Mutating a minibinder against a thioesterase domain-containing protein

The target was a thioesterase domain-containing protein from Gammaproteobacteria.

Target sequence: MDSGVVVPCNGDLGLELLEAENGIARFIWLPRERALNGNGVVQGGYIAAACDAAMSYALASRLENAEGFTSVSLSVTYHRPLHLETAEARAEVVRVGRRTAYLEASLKVEGRLLASAVSTLLIF

Starting binder: SEDEKFLEWAGRLIEVYYSLVEQLERAIESGASPEEVERLRRRIRFYARYLDMLKDRIIRALERLAQ

Nothing here was measured, and every structure and every effect on binding was a computed prediction.

The first mutant changed isoleucine 28 to leucine and arginine 45 to glutamate, and its predicted interaction was weaker than that of the parent, the best design so far. Neither binder residue, in helix 1 and helix 2 respectively, had made steady contact with the target. The mutant could not be placed reliably, a setback the contacts did not explain.

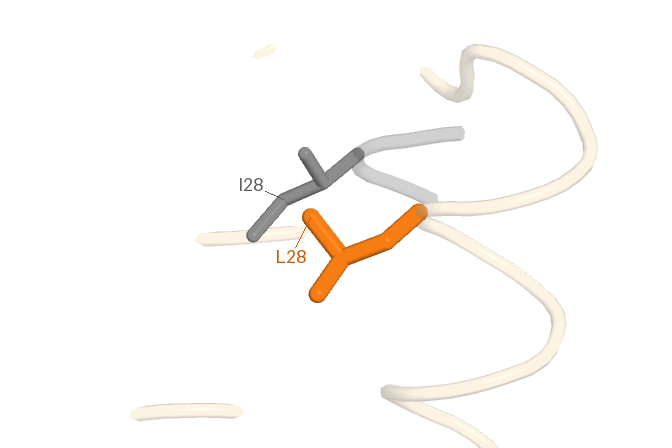
Isoleucine 28 to leucine, with no target residue near enough to draw; close-ups show old side chains in gray, new ones in orange and target residues in blue. Throughout, dashed lines are the polar contacts of just the one model drawn; a bond that most other predictions lack is treated as absent in the text.

With phenylalanine 6 to glutamine and phenylalanine 46 to methionine, the modelled interaction lost strength against the parent. Phe6 in helix 1 had rested on the target's Glu16, and Phe46 in helix 2 on its Glu110. No dependable binding position emerged, and either lost ring could have been responsible.

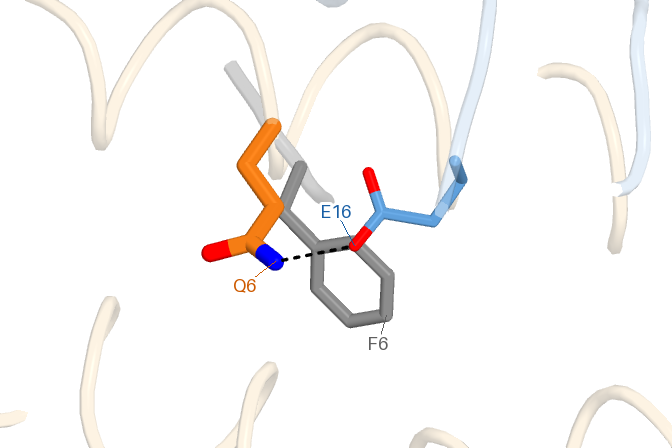
Phenylalanine 6 to glutamine, beside the target's Glu16.

Changing glutamate 29 to arginine weakened predicted binding. This helix 1 residue had no stable partner on the target, yet reversing its charge left the binder's placement uncertain. The contacts offered no reason.

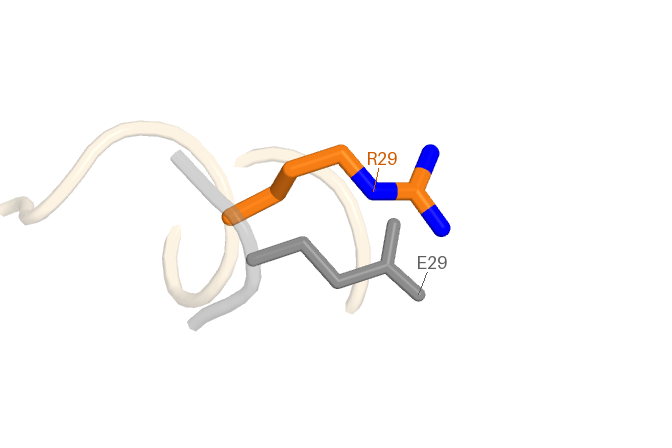
Glutamate 29 to arginine, with no target residue within drawing range.

The mutant combining arginine 43 to lysine and phenylalanine 46 to tyrosine was predicted to bind far less tightly than the parent. Both helix 2 residues had leaned on the target's Glu110, Arg43 also forming a salt bridge. The mutant found no convincing position, so keeping a positive charge and an aromatic ring was apparently not enough.

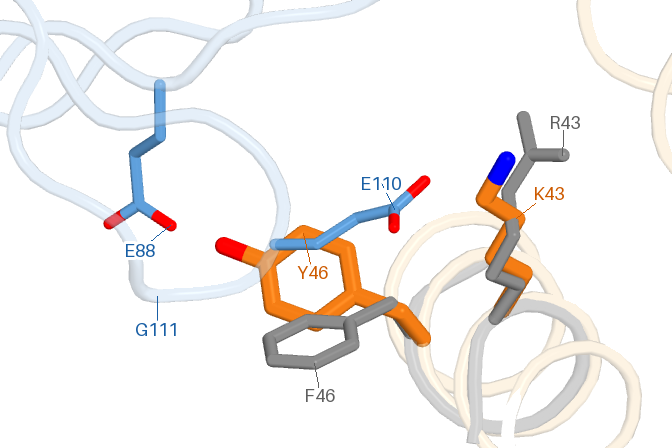
Arginine 43 to lysine and phenylalanine 46 to tyrosine, overlaid on the parent's pose near the target's Glu88, Glu110 and Gly111.

With phenylalanine 46 to tryptophan and tyrosine 50 to glutamate, the binder was expected to bind much less tightly. Tyr50 in helix 2 had covered the target's Ile28 and Thr86, and the new complex was too uncertain to read. Glutamate may have been unwelcome beside hydrophobic Ile28 and acidic Glu88, though the bulkier ring near Glu110 could also have contributed.

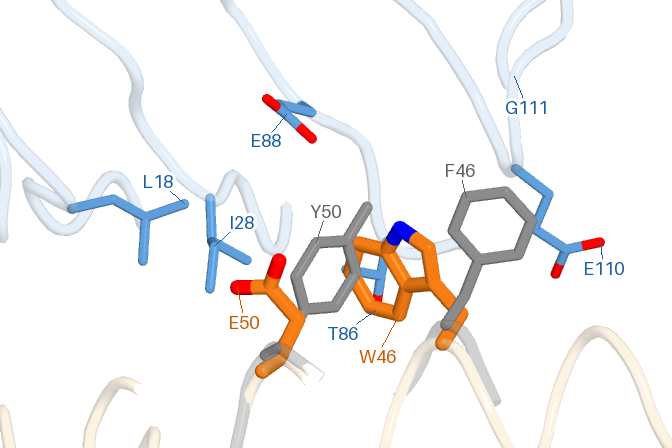
Phenylalanine 46 to tryptophan and tyrosine 50 to glutamate, overlaid on the parent's pose by the target's Ile28, Thr86, Glu88 and Glu110.

Under phenylalanine 6 to isoleucine and tyrosine 47 to phenylalanine, computed affinity fell steeply. Tyr47 in helix 2 had touched and hydrogen-bonded to the target's Thr86, and phenylalanine lacks the hydroxyl for that bond. But the ring against the target's Glu16 went too, and with no trustworthy arrangement to inspect, the effects could not be separated.

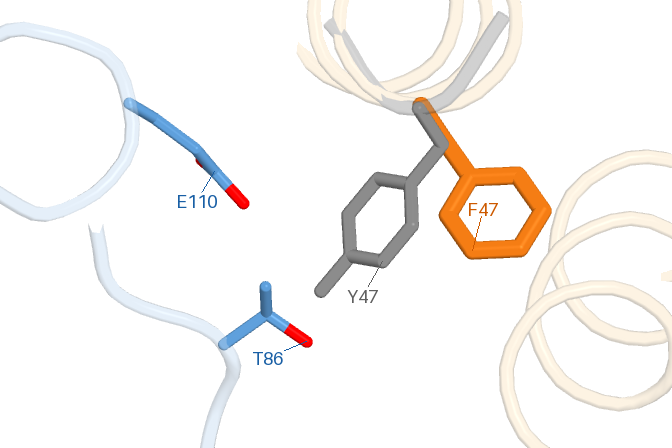
Tyrosine 47 to phenylalanine, overlaid on the parent's pose beside the target's Thr86 and Glu110.

Carrying tryptophan 9 to alanine and leucine 54 to valine, the binder made a far weaker predicted interaction. Trp9 in helix 1 had spread across the target's Gly14, Glu16, Ile28 and Leu30, hydrogen-bonding to the Gly14 backbone, while Leu54 in helix 2 had met Leu18 and Ile28. Shrinking both probably left this largely hydrophobic patch poorly covered, and the binder had no clear resting place.

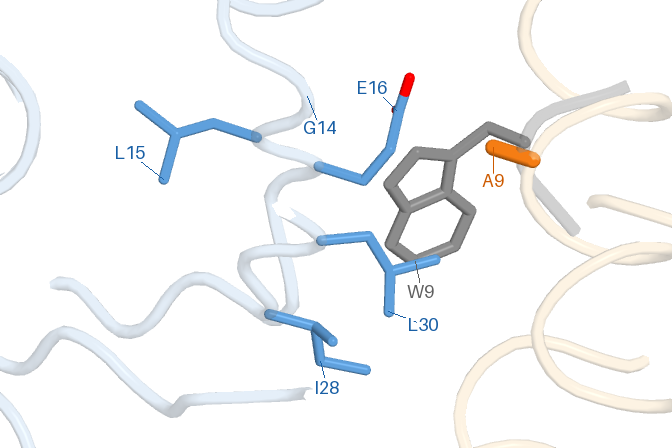
Tryptophan 9 to alanine, overlaid on the parent's pose by the target's Gly14, Glu16, Ile28 and Leu30.

With phenylalanine 46 to leucine, the modelled interaction gained greatly in strength, and this mutant became the parent. Leucine lay against the target's Glu110 just as the ring had. Meanwhile the binder's Tyr47 gained a hydrogen bond to Glu110, and its Met53 reached the target's Glu19. A compact, branched side chain may have let helix 2 settle more comfortably.

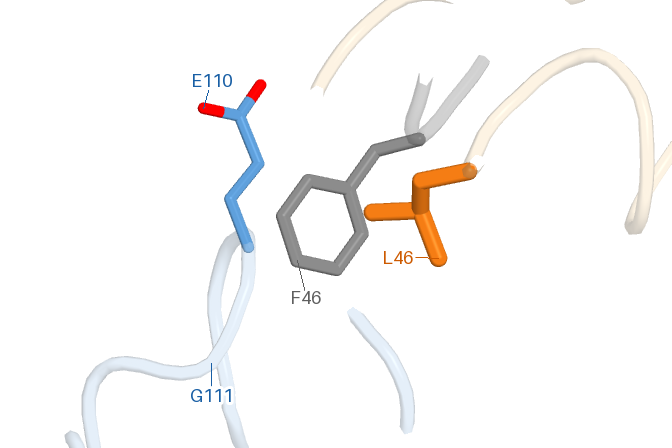
Phenylalanine 46 to leucine, beside the target's Glu110 and Gly111.

Changing arginine 12 to phenylalanine and methionine 53 to histidine greatly weakened predicted binding. Arg12 in helix 1 had touched the target's Leu30 and hydrogen-bonded to the Pro31 backbone, despite the like charge of Arg32 nearby. Met53 in helix 2 had lain on the target's Leu18 and Glu19. The mutant's position was unresolved, perhaps because phenylalanine cannot supply that bond, or because histidine suited Leu18 poorly.

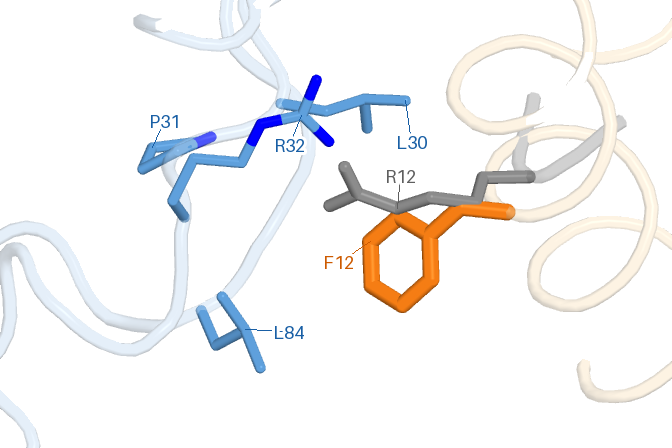
Arginine 12 to phenylalanine, near the target's Leu30, Pro31, Arg32 and Leu84.

The mutant with tyrosine 50 to histidine and arginine 57 to glutamine was expected to bind much less tightly than the parent. Tyr50 had been covering the target's Leu18, Ile28 and Glu88, with a hydrogen bond to Glu88. Arg57 in helix 2 had formed a salt bridge with the target's Glu16 and a hydrogen bond to its Leu17 backbone. No reliable complex emerged, plausibly because histidine is shorter, glutamine is uncharged, or both.

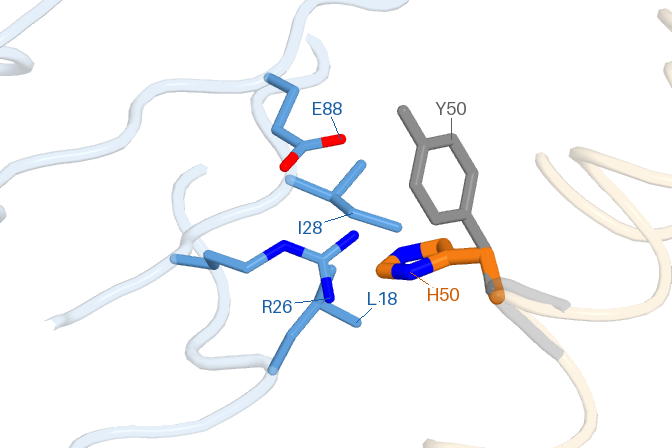
Tyrosine 50 to histidine, overlaid on the parent's pose among the target's Leu18, Arg26, Ile28 and Glu88.

With arginine 43 to phenylalanine, predicted binding was far weaker. Arg43 had both rested on the target's Glu110 and paired with its charge, and the mutant could not be placed with confidence. As this mutation came alone, it pointed to that salt bridge as an anchor that a neutral ring could not replace.

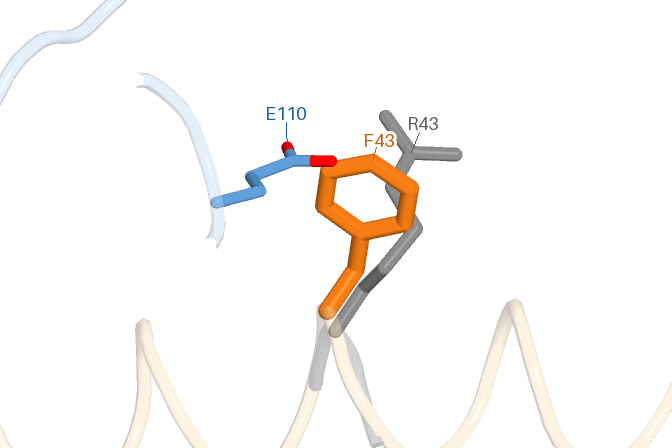
Arginine 43 to phenylalanine, overlaid on the parent's pose beside the target's Glu110.

Under tryptophan 9 to phenylalanine and tyrosine 47 to histidine, computed affinity moved upward, and both mutations were carried forward. Phe9 still covered the target's Gly14, Glu16, Ile28 and Leu30, though without the backbone hydrogen bond. His47 stayed on the target's Thr86 and hydrogen-bonded to it, giving up tyrosine's contact and bond with Glu110.

Elsewhere, the binder's Glu8 gained a salt bridge with the target's Arg32 and Tyr50 touched Thr86, while Leu46 left Glu110 and Met53 left Glu19. Neither mutation could be credited alone, but tryptophan's hydrogen bond appeared dispensable.

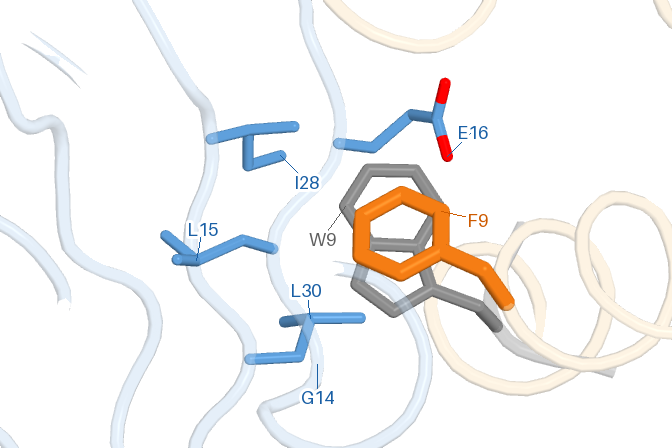
Tryptophan 9 to phenylalanine, by the target's Gly14, Glu16, Ile28 and Leu30.

Carrying lysine 5 to serine and tyrosine 18 to asparagine, the binder made a stronger predicted interaction, and this mutant became the parent. Neither helix 1 position had held a steady contact before. Afterwards Ser5 only grazed the target's Gly11 and Asn18 still had no lasting partner, so the contacts did little to explain the gain.

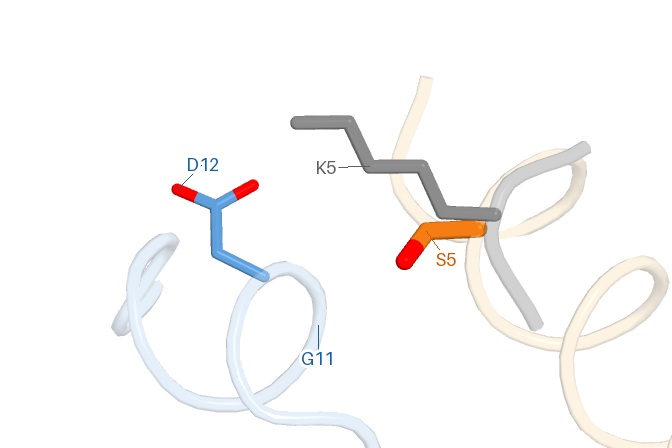
Lysine 5 to serine, near the target's Gly11 and Asp12.

With phenylalanine 9 to serine and arginine 39 to alanine, the modelled interaction lost strength against the parent. Ser9 kept contact with the target's Glu16 and hydrogen-bonded to its Arg32, but no longer covered Gly14, Ile28 or Leu30. In helix 2, Ala39 lost arginine's faint touch on the target's Glu110.

The binder's Leu46 and His47 now met Glu110 and Tyr50 rested on Glu88, but Glu8 lost its salt bridge and Leu13 came off Leu30. Uncovering the hydrophobic patch was a likely cost, although the serine was not tested alone.

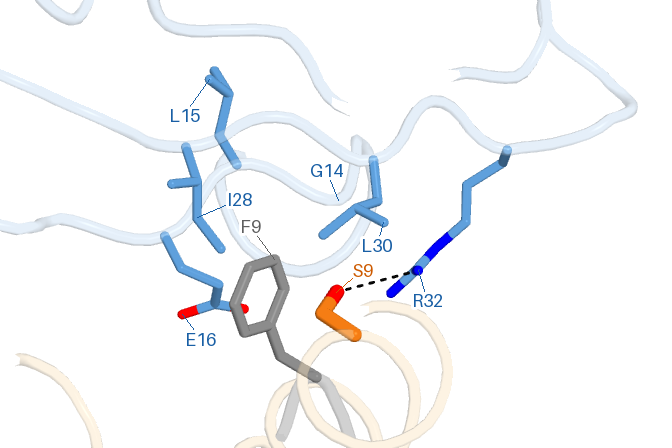
Phenylalanine 9 to serine, by the target's Gly14, Glu16, Ile28, Leu30 and Arg32.

Changing leucine 13 to arginine and methionine 53 to phenylalanine sharply weakened predicted binding. Leu13 in helix 1 had sat on the target's Leu30, and Met53 on its Leu18. The mutant's placement was uncertain. A charge against Leu30 or a rigid ring in place of flexible methionine could each have spoiled the fit.

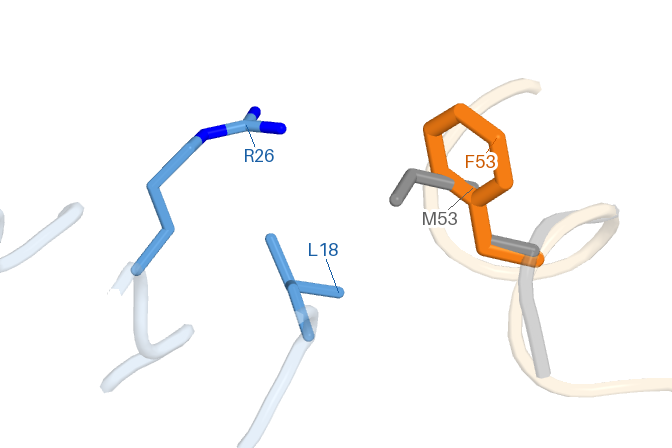
Methionine 53 to phenylalanine, overlaid on the parent's pose near the target's Leu18 and Arg26.

The mutant with tyrosine 50 to threonine was expected to bind far less tightly than the parent. Tyr50 had spanned the target's Leu18, Ile28 and Thr86 while hydrogen-bonding to Glu88, and this mutation alone left no credible complex. Threonine has a hydroxyl but probably lacked the reach and broad nonpolar face, a reading that also fitted the earlier glutamate and histidine.

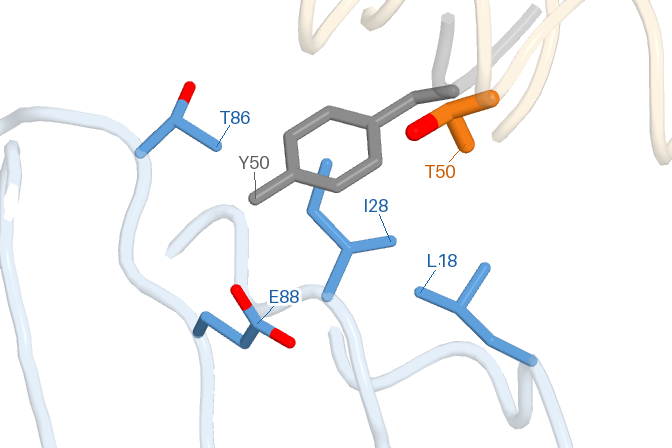
Tyrosine 50 to threonine, among the target's Leu18, Ile28, Thr86 and Glu88.

With arginine 12 to lysine and arginine 57 to glutamine, the binder was predicted to bind much less tightly. Arg12 had hydrogen-bonded to the target's backbone at Leu30 and Pro31 and rested on Leu30 and Arg32, while Arg57 had held Glu16 and the Leu17 backbone. No firm position was found. Arginine's broad array of hydrogen-bond donors may have mattered at either site, but neither was ever mutated alone.

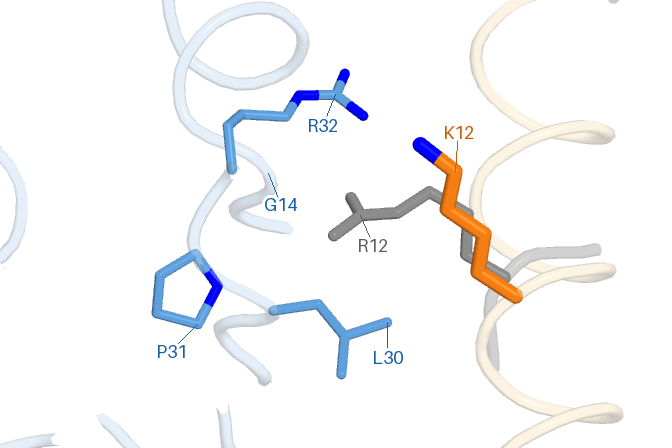
Arginine 12 to lysine, near the target's Gly14, Leu30, Pro31 and Arg32.

The best design overall carried lysine 5 to serine, tryptophan 9 to phenylalanine, tyrosine 18 to asparagine, phenylalanine 46 to leucine and tyrosine 47 to histidine. It was predicted to bind far better than the starting binder, through a confidently modelled interface.

Final binder: SEDESFLEFAGRLIEVYNSLVEQLERAIESGASPEEVERLRRRIRLHARYLDMLKDRIIRALERLAQ

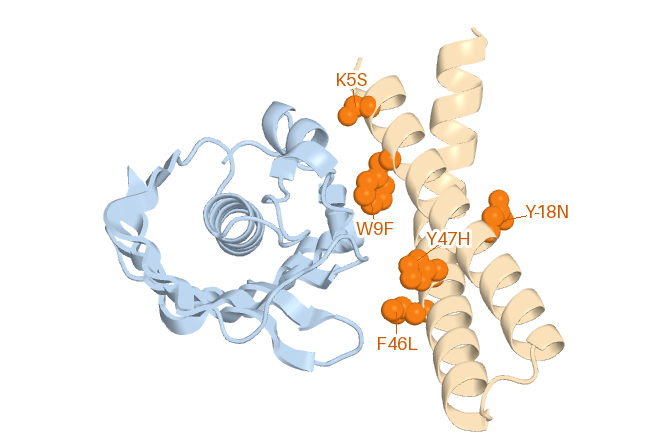
The whole final complex, with the target in pale blue, the binder in pale orange and the side chains that differ from the start as orange spheres.

So what did this target want? The predictions favored covering its Leu18, Ile28 and Leu30 with an aromatic ring at binder position 9, tyrosine at 50, and nonpolar side chains at Leu13, Met53 and Leu54. Around that patch, they favored arginines at 43 and 57 facing the target's Glu110 and Glu16, and at 12 for its backbone at Leu30 and Pro31. The best design also kept Phe6 on the target's Glu16, paired Glu8 with its Arg32, and offered its Thr86 a hydrogen-bonding ring in His47.

Single mutations gave the clearest guidance, favoring leucine over phenylalanine at 46, arginine over phenylalanine at 43, and tyrosine over threonine at 50. Paired mutations argued more tentatively against small residues at 9, charges on the hydrophobic patch, rings at 53, and replacing the interface arginines even with lysine. Positions without steady contacts also shifted predicted binding in both directions, so they could not be assumed free to change.